Designing an antibody Fv against a HicB-like antitoxin

The target is the HicB-like antitoxin of toxin-antitoxin system domain-containing protein from Microvirga aerophila, possibly just one domain of it: METIRLIVEKITLGEETAARVWSPDCSGLGIIAKSHEEAVTLANRAVADLRKSRGQDRPYETVVLRSTSDLSRRRRPGPQPLHR

The starting Fv, numbered sequentially along each chain: VH: QVQLVQSGAEVKKPGSSVKVSCKASGYTFTDYDIHWVRQAPGQGLEWMGVILPIYDFADYNQRFKGRVTITADESTSTAYMELSSLRSEDTAVYYCARLNLRNFSLDYWGQGTLVTVSS VL: DIVMTQTPLSLSVTPGQPASISCRSSRSVNPYSPYSFLHWYLQKPGQSPQLLIYKTSKRYIGVPDRFSGSGSGTDFTLKISRVEAEDVGVYYCSQELMLLATFGQGTKLEIK

The two are predicted to dock like this:
Amino acid sequence: METIRLIVEKITLGEETAARVWSPDCSGLGIIAKSHEEAVTLANRAVADLRKSRGQDRPYETVVLRSTSDLSRRRRPGPQPLHR
Amino acid sequence: QVQLVQSGAEVKKPGSSVKVSCKASGYTFTDYDIHWVRQAPGQGLEWMGVILPIYDFADYNQRFKGRVTITADESTSTAYMELSSLRSEDTAVYYCARLNLRNFSLDYWGQGTLVTVSS
Amino acid sequence: DIVMTQTPLSLSVTPGQPASISCRSSRSVNPYSPYSFLHWYLQKPGQSPQLLIYKTSKRYIGVPDRFSGSGSGTDFTLKISRVEAEDVGVYYCSQELMLLATFGQGTKLEIK
Repeated sequence: METIRLIVEKITLGEETAARVWSPDCSGLGIIAKSHEEAVTLANRAVADLRKSRGQDRPYETVVLRSTSDLSRRRRPGPQPLHR
Repeated sequence: QVQLVQSGAEVKKPGSSVKVSCKASGYTFTDYDIHWVRQAPGQGLEWMGVILPIYDFADYNQRFKGRVTITADESTSTAYMELSSLRSEDTAVYYCARLNLRNFSLDYWGQGTLVTVSS
Repeated sequence: DIVMTQTPLSLSVTPGQPASISCRSSRSVNPYSPYSFLHWYLQKPGQSPQLLIYKTSKRYIGVPDRFSGSGSGTDFTLKISRVEAEDVGVYYCSQELMLLATFGQGTKLEIK
């Protein structure tokens, strides 16, 4: 079972709050959305589409890592996923 | 005052590697992404990749097929781009640029580093 | 996978006359993001690129009001109401998508 980490960051676009989601486990994944929930929904769809287009058919799950102050301000990333 | 100061020009032979540095000052290094962009003589801008220093995470333009490695050293506020297996078409000026996370534009650019690949 | 196409690739303008540069993306939007940010950069001869217009129409600090940007979807335009000698250089449109920056091929502006 591969694990795809989804890193969701709260960002500010001018005067509005938005979210950026990316993954160290899925190259080329980068989405800016209006909310955390939308970012996760769109990222899950994008991961599935990217994996299909790349012929990656191993079972996988996505895990959302919240981009809190602690996570987004850490000097080192967390552990790598099982399927680098 | 935000500045990105790059390492000096280099002359390299085909098949070798080059590592360009980009030292940031005037802001908190880990708060912004750093992009790398190159420009061959007489040509346009070509995006190479990005590093998110706070996560120690980089992602790349697939055109380079693993020949590019982008890293950062938080302790020196310096980003690095290494291009391996150099070819003559890699002759270019290499730029680093800071991504503004409020509007997603490249608001500050380094002065550029000329890398010349010749026999 | 997104291609930014600029037209024209070169233009020569008499000082005081207007100029217009078009930027077109190959697809309407990133299917995975409701946001896409279109920016314009100017690279003067011998210099690094510099930010000119961000988020389609917002002038960066110090940019004269003779520069304006517009557009939506896949079609964007940079206009210079009256070209001056210091406006020479190469203009690039750029779009940030999925952690990427994508550039148009550039438009060289010269004085006639």

Nothing here has been measured: the structures and all changes in binding are a model's predictions.

Variant 1. The first swap is heavy-chain D33N, in CDR-H1, where the aspartate forms a salt bridge with target R20. Computed binding goes down sharply, and the model cannot place the complex with confidence. Asparagine is nearly the same size as aspartate but has no charge, so the likely loss is the attraction to the arginine. The starting sequence remains the working design.

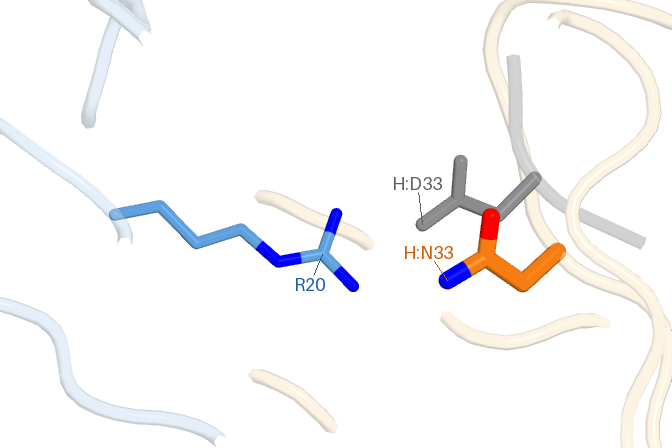
Heavy-chain D33N beside target R20, with the old side chain in gray, the new one in orange and target residues in blue. Each close-up shows one of several predicted models, with close polar atoms joined by dashes; the text follows the consensus of the predictions, so the two can differ.

Variant 2. Heavy-chain L52I changes a CDR-H2 leucine that rests against target W22. The calculation has no real preference between the two, and the leucine stays. Isoleucine reaches the same tryptophan, and elsewhere heavy-chain E74 pairs with target R76 to no evident benefit. The ring seems content with either greasy side chain, wherever it branches.

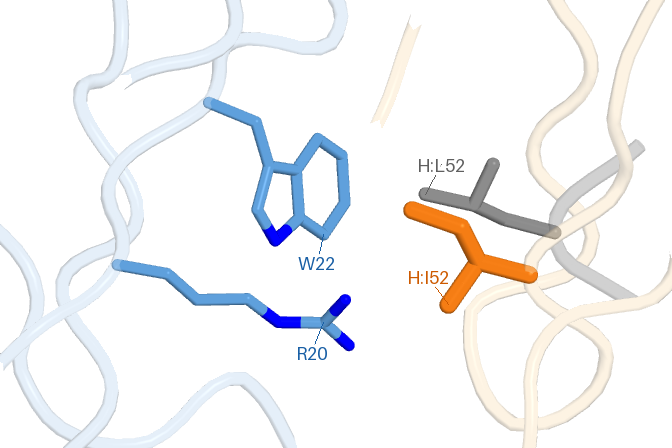
Heavy-chain L52I with target R20 and W22.

Variant 3. Heavy-chain Y55F removes the hydroxyl from a CDR-H2 tyrosine that lies against target I7, E9, W22 and S72 and hydrogen-bonds to target E9 and S67. Predicted binding is about the same, so the swap is not kept. Phenylalanine forms neither hydrogen bond but contacts target E9, W22, S67 and L71. The ring probably matters more than the hydroxyl, since hydrogen bonds near solvent often only replace those made with water.

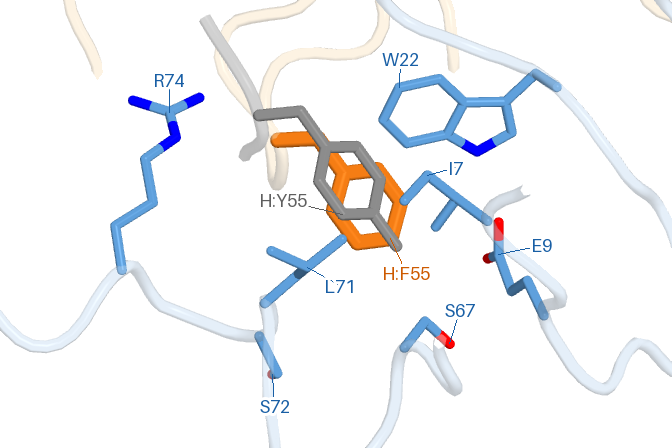
Heavy-chain Y55F among target I7, E9, W22, S67, L71, S72 and R74.

Variant 4. Light-chain E96H alters a CDR-L3 glutamate that has no lasting contact with the target. This is expected neither to help nor to hurt, and the working design is unchanged. Histidine also makes no steady contact. Other light-chain residues adjust: P34 meets target E38, M98 meets target L50, and L99 trades target W22 for L29. New contacts in a model do not necessarily add up to a gain.

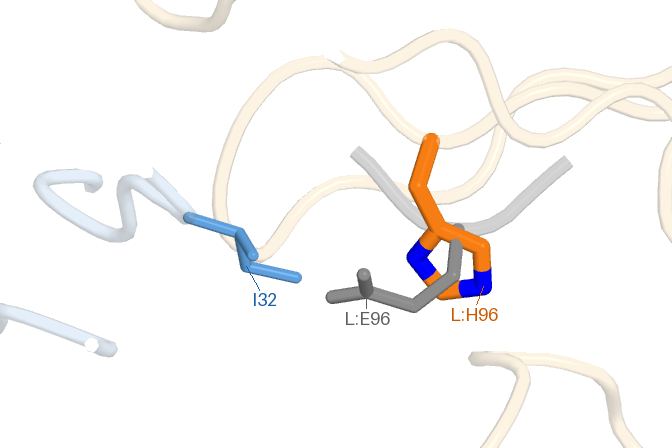
Light-chain E96H near target I32.

Variant 5. Heavy-chain D33T puts threonine in place of the aspartate that pairs with target R20. The variant is expected to be a much weaker binder and is dropped. No reliable binding arrangement emerges. Threonine can hydrogen-bond, but it is neutral like asparagine, which strengthens the inference that polarity cannot stand in for charge here.

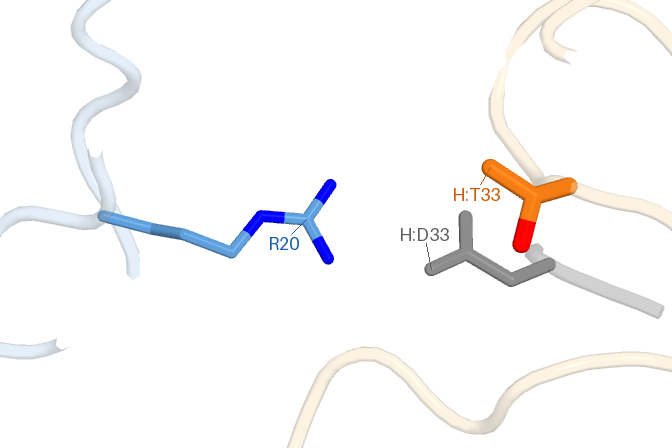
Heavy-chain D33T beside target R20.

Variant 6. In CDR-L1, light-chain N30H replaces an asparagine that only grazes target G30. Computed binding holds level, and the asparagine is retained. The histidine finds no consistent partner on the target. This position apparently lies at the fringe of the interface, with little to lose and nothing useful for the new ring to reach.

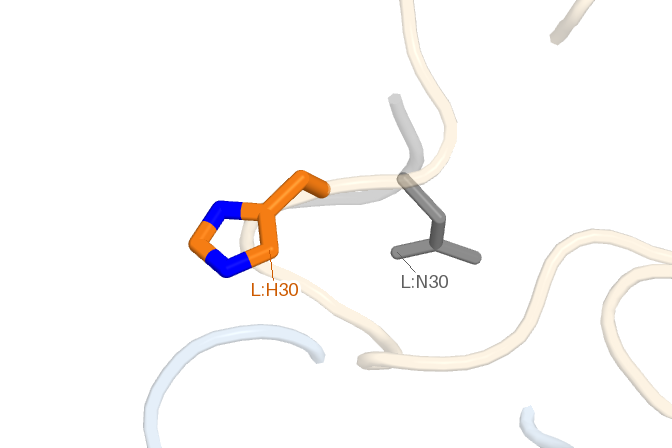
Light-chain N30H, with the old binder overlaid on the new pose and no target residue near enough to draw.

Variant 7. Heavy-chain D33Y exchanges the salt-bridge partner of target R20 for a large aromatic residue. The calculation strongly disfavors it, again without settling on a trustworthy complex, and D33 stays. An aromatic ring can stack against arginine, but there is no sign of that compensating here. Asparagine, threonine and tyrosine differ in shape and all lack the negative charge, making that the simplest explanation for their shared outcome.

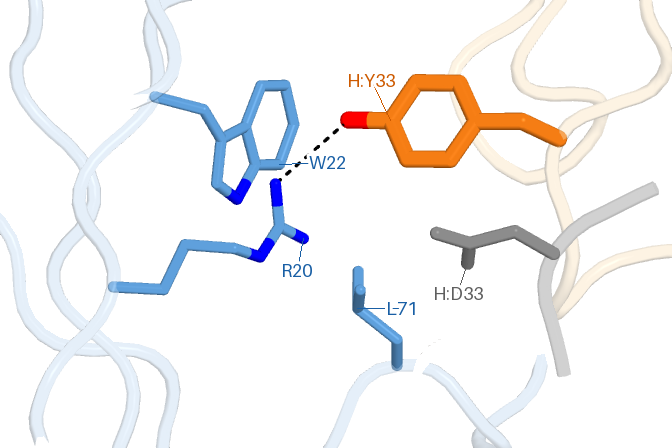
Heavy-chain D33Y with target R20, W22 and L71.

Variant 8. Light-chain E96Q turns the CDR-L3 glutamate, which makes no steady target contact, into its neutral amide. The swap is predicted to improve binding and enters the working design. Glutamine has no steady contact either, but heavy-chain L101 now lies against target R20, light-chain M98 reaches target I32, and light-chain L99 moves from target W22 to G30. The effect looks indirect, perhaps through how the loops settle. Removing the charge cannot be the whole reason, because histidine, also mostly neutral, brings no gain.

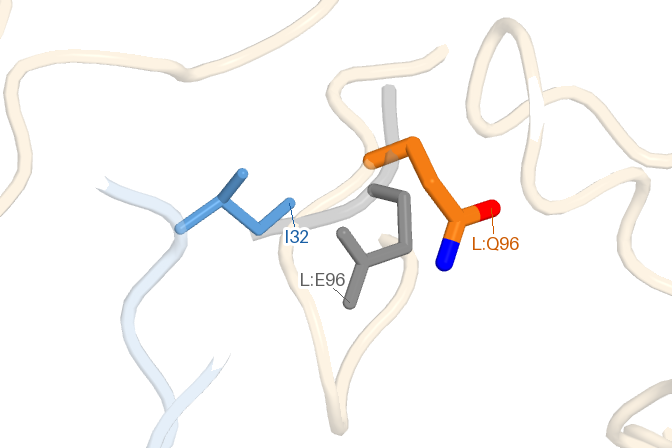
Light-chain E96Q near target I32.

Variant 9. Two heavy-chain swaps come together, D59E in CDR-H2 and R102G in CDR-H3. D59 hydrogen-bonds to target S27 and the backbone of target G28, while R102 hydrogen-bonds to the backbone of target G14, partly through its own backbone. The pair leaves predicted binding essentially unchanged and is not adopted. Glutamate keeps the bond to S27 but loses G28, and glycine preserves the backbone-to-backbone bond with G14. That bond needs no side chain, which may explain why the arginine can go, although opposing effects of the two swaps could also cancel.

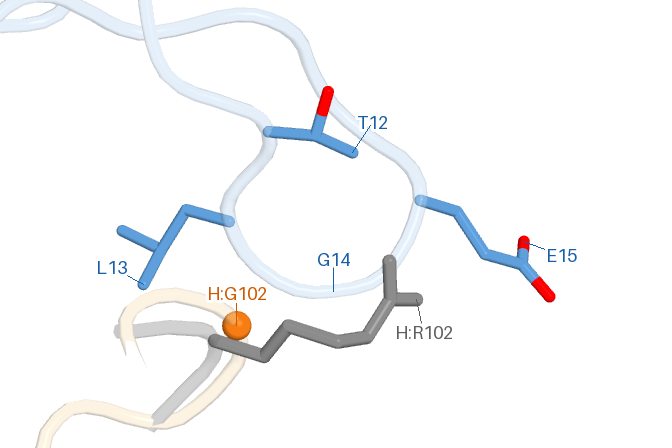
Heavy-chain R102G near target T12, L13, G14 and E15.

Variant 10. Light-chain Y35F takes the hydroxyl off a CDR-L1 tyrosine nestled against target L13, I32, A33 and K34. Computed binding scarcely moves, and tyrosine remains in the working design. Phenylalanine touches the same residues. The patch is largely nonpolar, so the ring probably does most of the work in this setting.

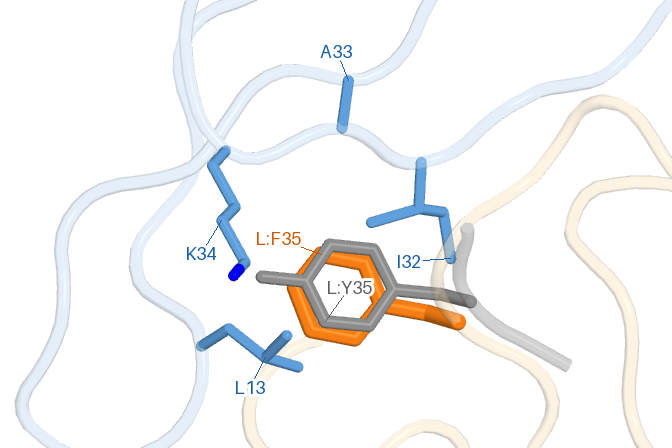
Light-chain Y35F against target L13, I32, A33 and K34.

Variant 11. Light-chain M98L replaces a CDR-L3 methionine that stretches across target R20, V21, W22, G30 and I32. This swap is expected to hurt and is left behind. Leucine holds on to R20, W22 and G30 but loses V21 and I32, and heavy-chain L101 also parts from target R20. Both side chains are hydrophobic, so shape is the likely difference: a long, flexible methionine can follow a surface that the shorter, branched leucine cannot.

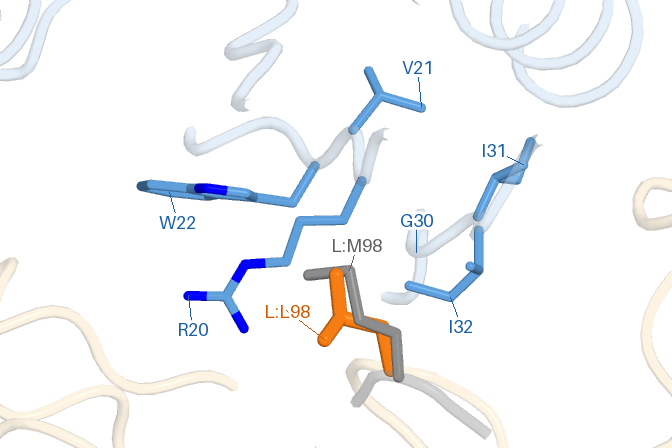
Light-chain M98L with target R20, V21, W22, G30, I31 and I32.

Variant 12. Light-chain S33R puts a long, positive side chain in CDR-L1, where the working design's serine lightly brushes target I31. Computed binding goes down, so serine stays. The arginine makes no stable contact, the binder shifts on the target, and neighboring light-chain Y32 loses its packing against target I31, A46 and D49. The loop probably cannot fit so large a residue while holding that tyrosine in place. A position with little contact of its own can still matter to its neighbors.

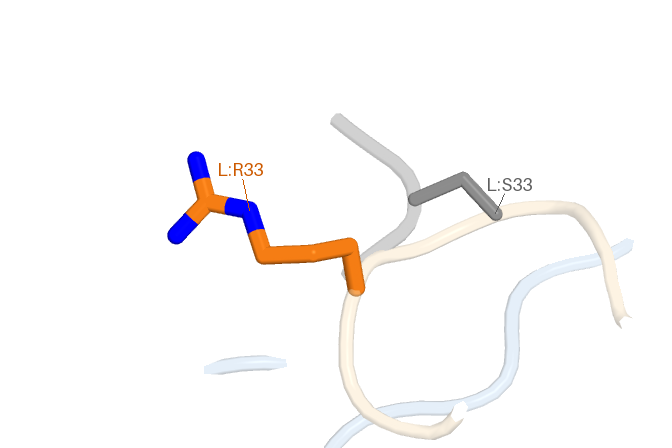
Light-chain S33R, with the old binder superposed on the new pose and no target residue within drawing range.

Variant 13. Heavy-chain L52I returns, this time with light-chain P34S in CDR-L1. The leucine now touches target R20 and W22, and the proline rests on target A33. The combination is favored by the calculation, and both swaps are carried forward. Isoleucine keeps only W22. Serine contacts target A33 and K34, hydrogen-bonds to target E38, and makes a backbone-to-backbone hydrogen bond with target I32. Elsewhere, heavy-chain Y55 trades target E9 for I7, and light-chain M98 trades target V21 for I31. Unlike proline, serine has a backbone NH and a hydroxyl to offer a strand edge and a nearby acid. That is a plausible source of the gain, especially as L52I alone is neutral in variant 2, but P34S is never tested by itself.

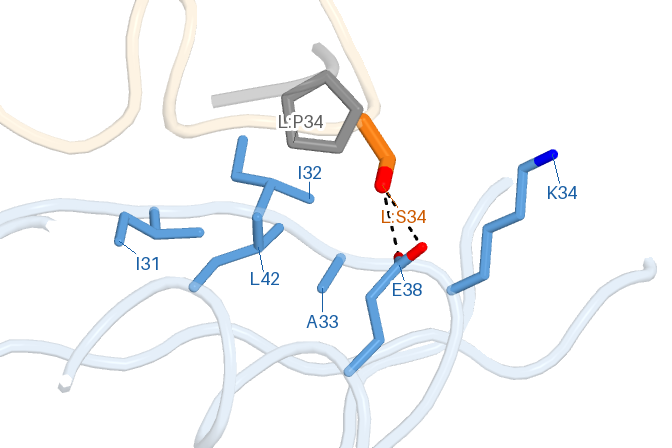
Light-chain P34S with target I31, I32, A33, K34, E38 and L42.

Variant 14. Light-chain P31Q replaces another CDR-L1 proline, one in marginal contact with target L42. It is predicted to impair binding and is not kept. Glutamine gains a backbone hydrogen bond to target R45, and heavy-chain contacts reshuffle, with F104 meeting target R20 while heavy-chain L101 and light-chain M98 both lose it. The contacts give no clear explanation. This proline may help hold the loop in shape, which an added hydrogen bond would not make up for.

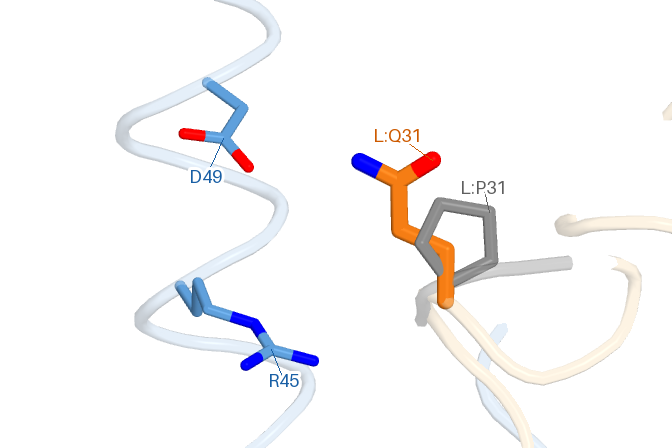
Light-chain P31Q near target R45 and D49.

Variant 15. Heavy-chain F57Y is paired with light-chain Y35F. F57, in CDR-H2, sits against target W22 and P24, and Y35 now covers target L13, A18, I32, A33 and K34. The result is expected to be a weaker binder, and neither swap is retained. The new tyrosine keeps W22 and P24, the new phenylalanine loses A18, and light-chain M98 moves from target I31 back to V21. Y35F is neutral in variant 10, so the added hydroxyl at heavy-chain 57 may suit its nonpolar surroundings poorly. However, the neighboring light-chain residue 34 has changed since then, and either swap could be responsible.

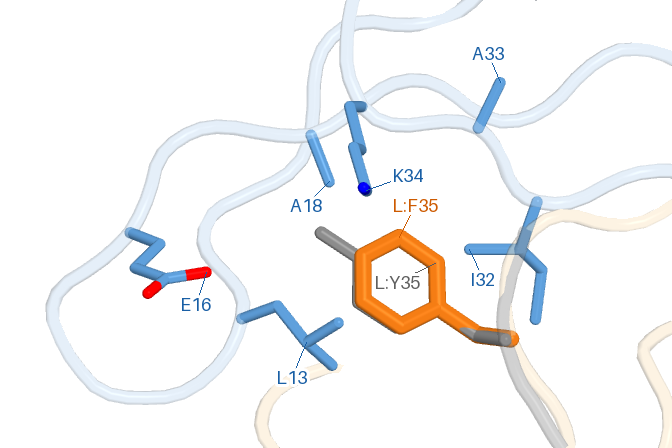
Light-chain Y35F with target L13, E16, A18, I32, A33 and K34.

Variant 16. Heavy-chain I54L changes a CDR-H2 isoleucine that just skims target S72. Computed binding goes up, and this variant becomes the working design. The leucine makes only a glancing contact of its own, with target R75, so direct packing does not explain the gain. Moving the branch away from the backbone may let the loop sit more comfortably, though that is conjecture.

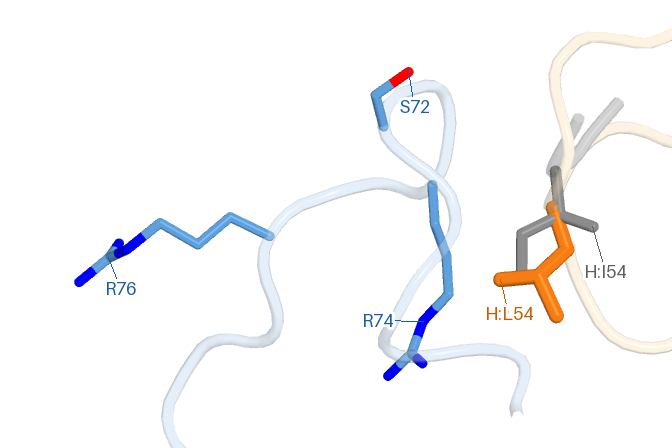
Heavy-chain I54L near target S72, R74 and R76.

Variant 17. Light-chain F37L and L99F shrink one hydrophobic residue and enlarge another. F37, in CDR-L1, presses on target L13 and I32, while L99, in CDR-L3, lies over target G30. Together they are predicted to impair binding severely, and both are discarded. L37 has no steady target contact, whereas F99 spreads over target W22, G28, L29 and G30. The binder shifts, heavy-chain Y55 loses target T68 and L71, and heavy-chain L101 loses target R20, despite some new heavy-chain contacts elsewhere. A gap left at position 37, crowding at position 99, or both could be the cause.

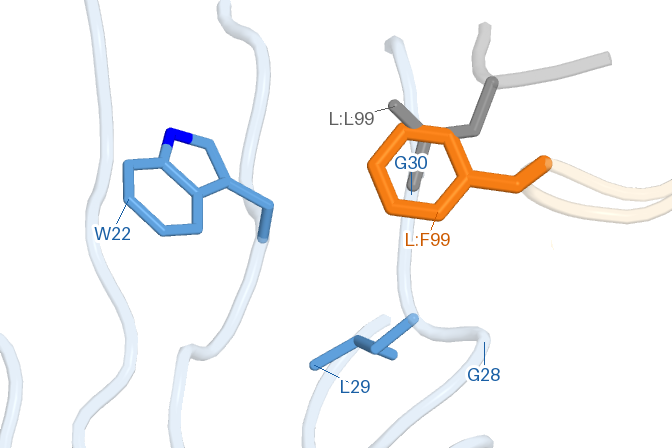
Light-chain L99F with target W22, G28, L29 and G30.

The best design overall is variant 16, which carries heavy-chain L52I and I54L and light-chain P34S and E96Q. It is predicted to bind far better than the starting Fv, with moderate confidence in the modelled interface.

Its sequence: VH: QVQLVQSGAEVKKPGSSVKVSCKASGYTFTDYDIHWVRQAPGQGLEWMGVIIPLYDFADYNQRFKGRVTITADESTSTAYMELSSLRSEDTAVYYCARLNLRNFSLDYWGQGTLVTVSS VL: DIVMTQTPLSLSVTPGQPASISCRSSRSVNPYSSYSFLHWYLQKPGQSPQLLIYKTSKRYIGVPDRFSGSGSGTDFTLKISRVEAEDVGVYYCSQQLMLLATFGQGTKLEIK

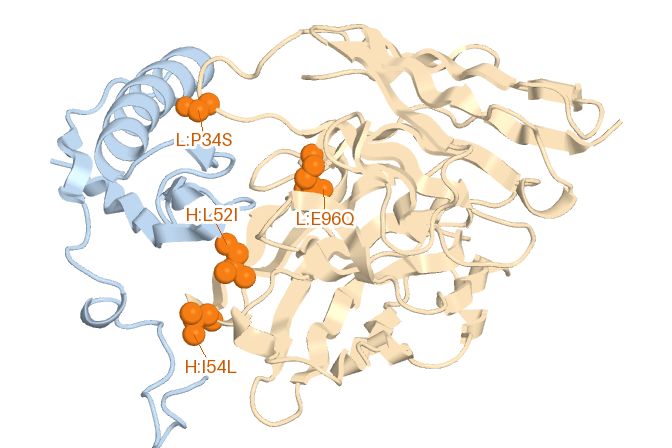
The whole final complex, with the target in pale blue, the binder in pale orange and the side chains that differ from the start as orange spheres.

Against this target, the predictions most clearly favor a negative charge facing target R20, supplied by heavy-chain D33. Nearby, they favor nonpolar cover for target W22: leucine or isoleucine at heavy-chain 52, an aromatic ring at heavy-chain 55, phenylalanine at heavy-chain 57, and the flexible light-chain M98, which extends to target I32. Target L13 and I32 form another hydrophobic patch, covered in the model by heavy-chain F104 and light-chain Y35 and F37.

Along the target strand at I32, the favored design has small serines at light-chain 33 and 34 that hydrogen-bond to the backbone, with S34 also reaching target E38. Light-chain Y32 bonds to target D49, and heavy-chain D59 and R102 bond to the target loops at S27 and G14. The calculation also prefers glutamine at light-chain 96 and leucine at heavy-chain 54, though neither makes substantial contact.

The predictions argue against neutralizing heavy-chain D33 and, in the light chain, against arginine at 33, glutamine in place of P31 and leucine in place of M98. They also disfavor heavy-chain F57Y with light-chain Y35F, and especially light-chain F37L with L99F.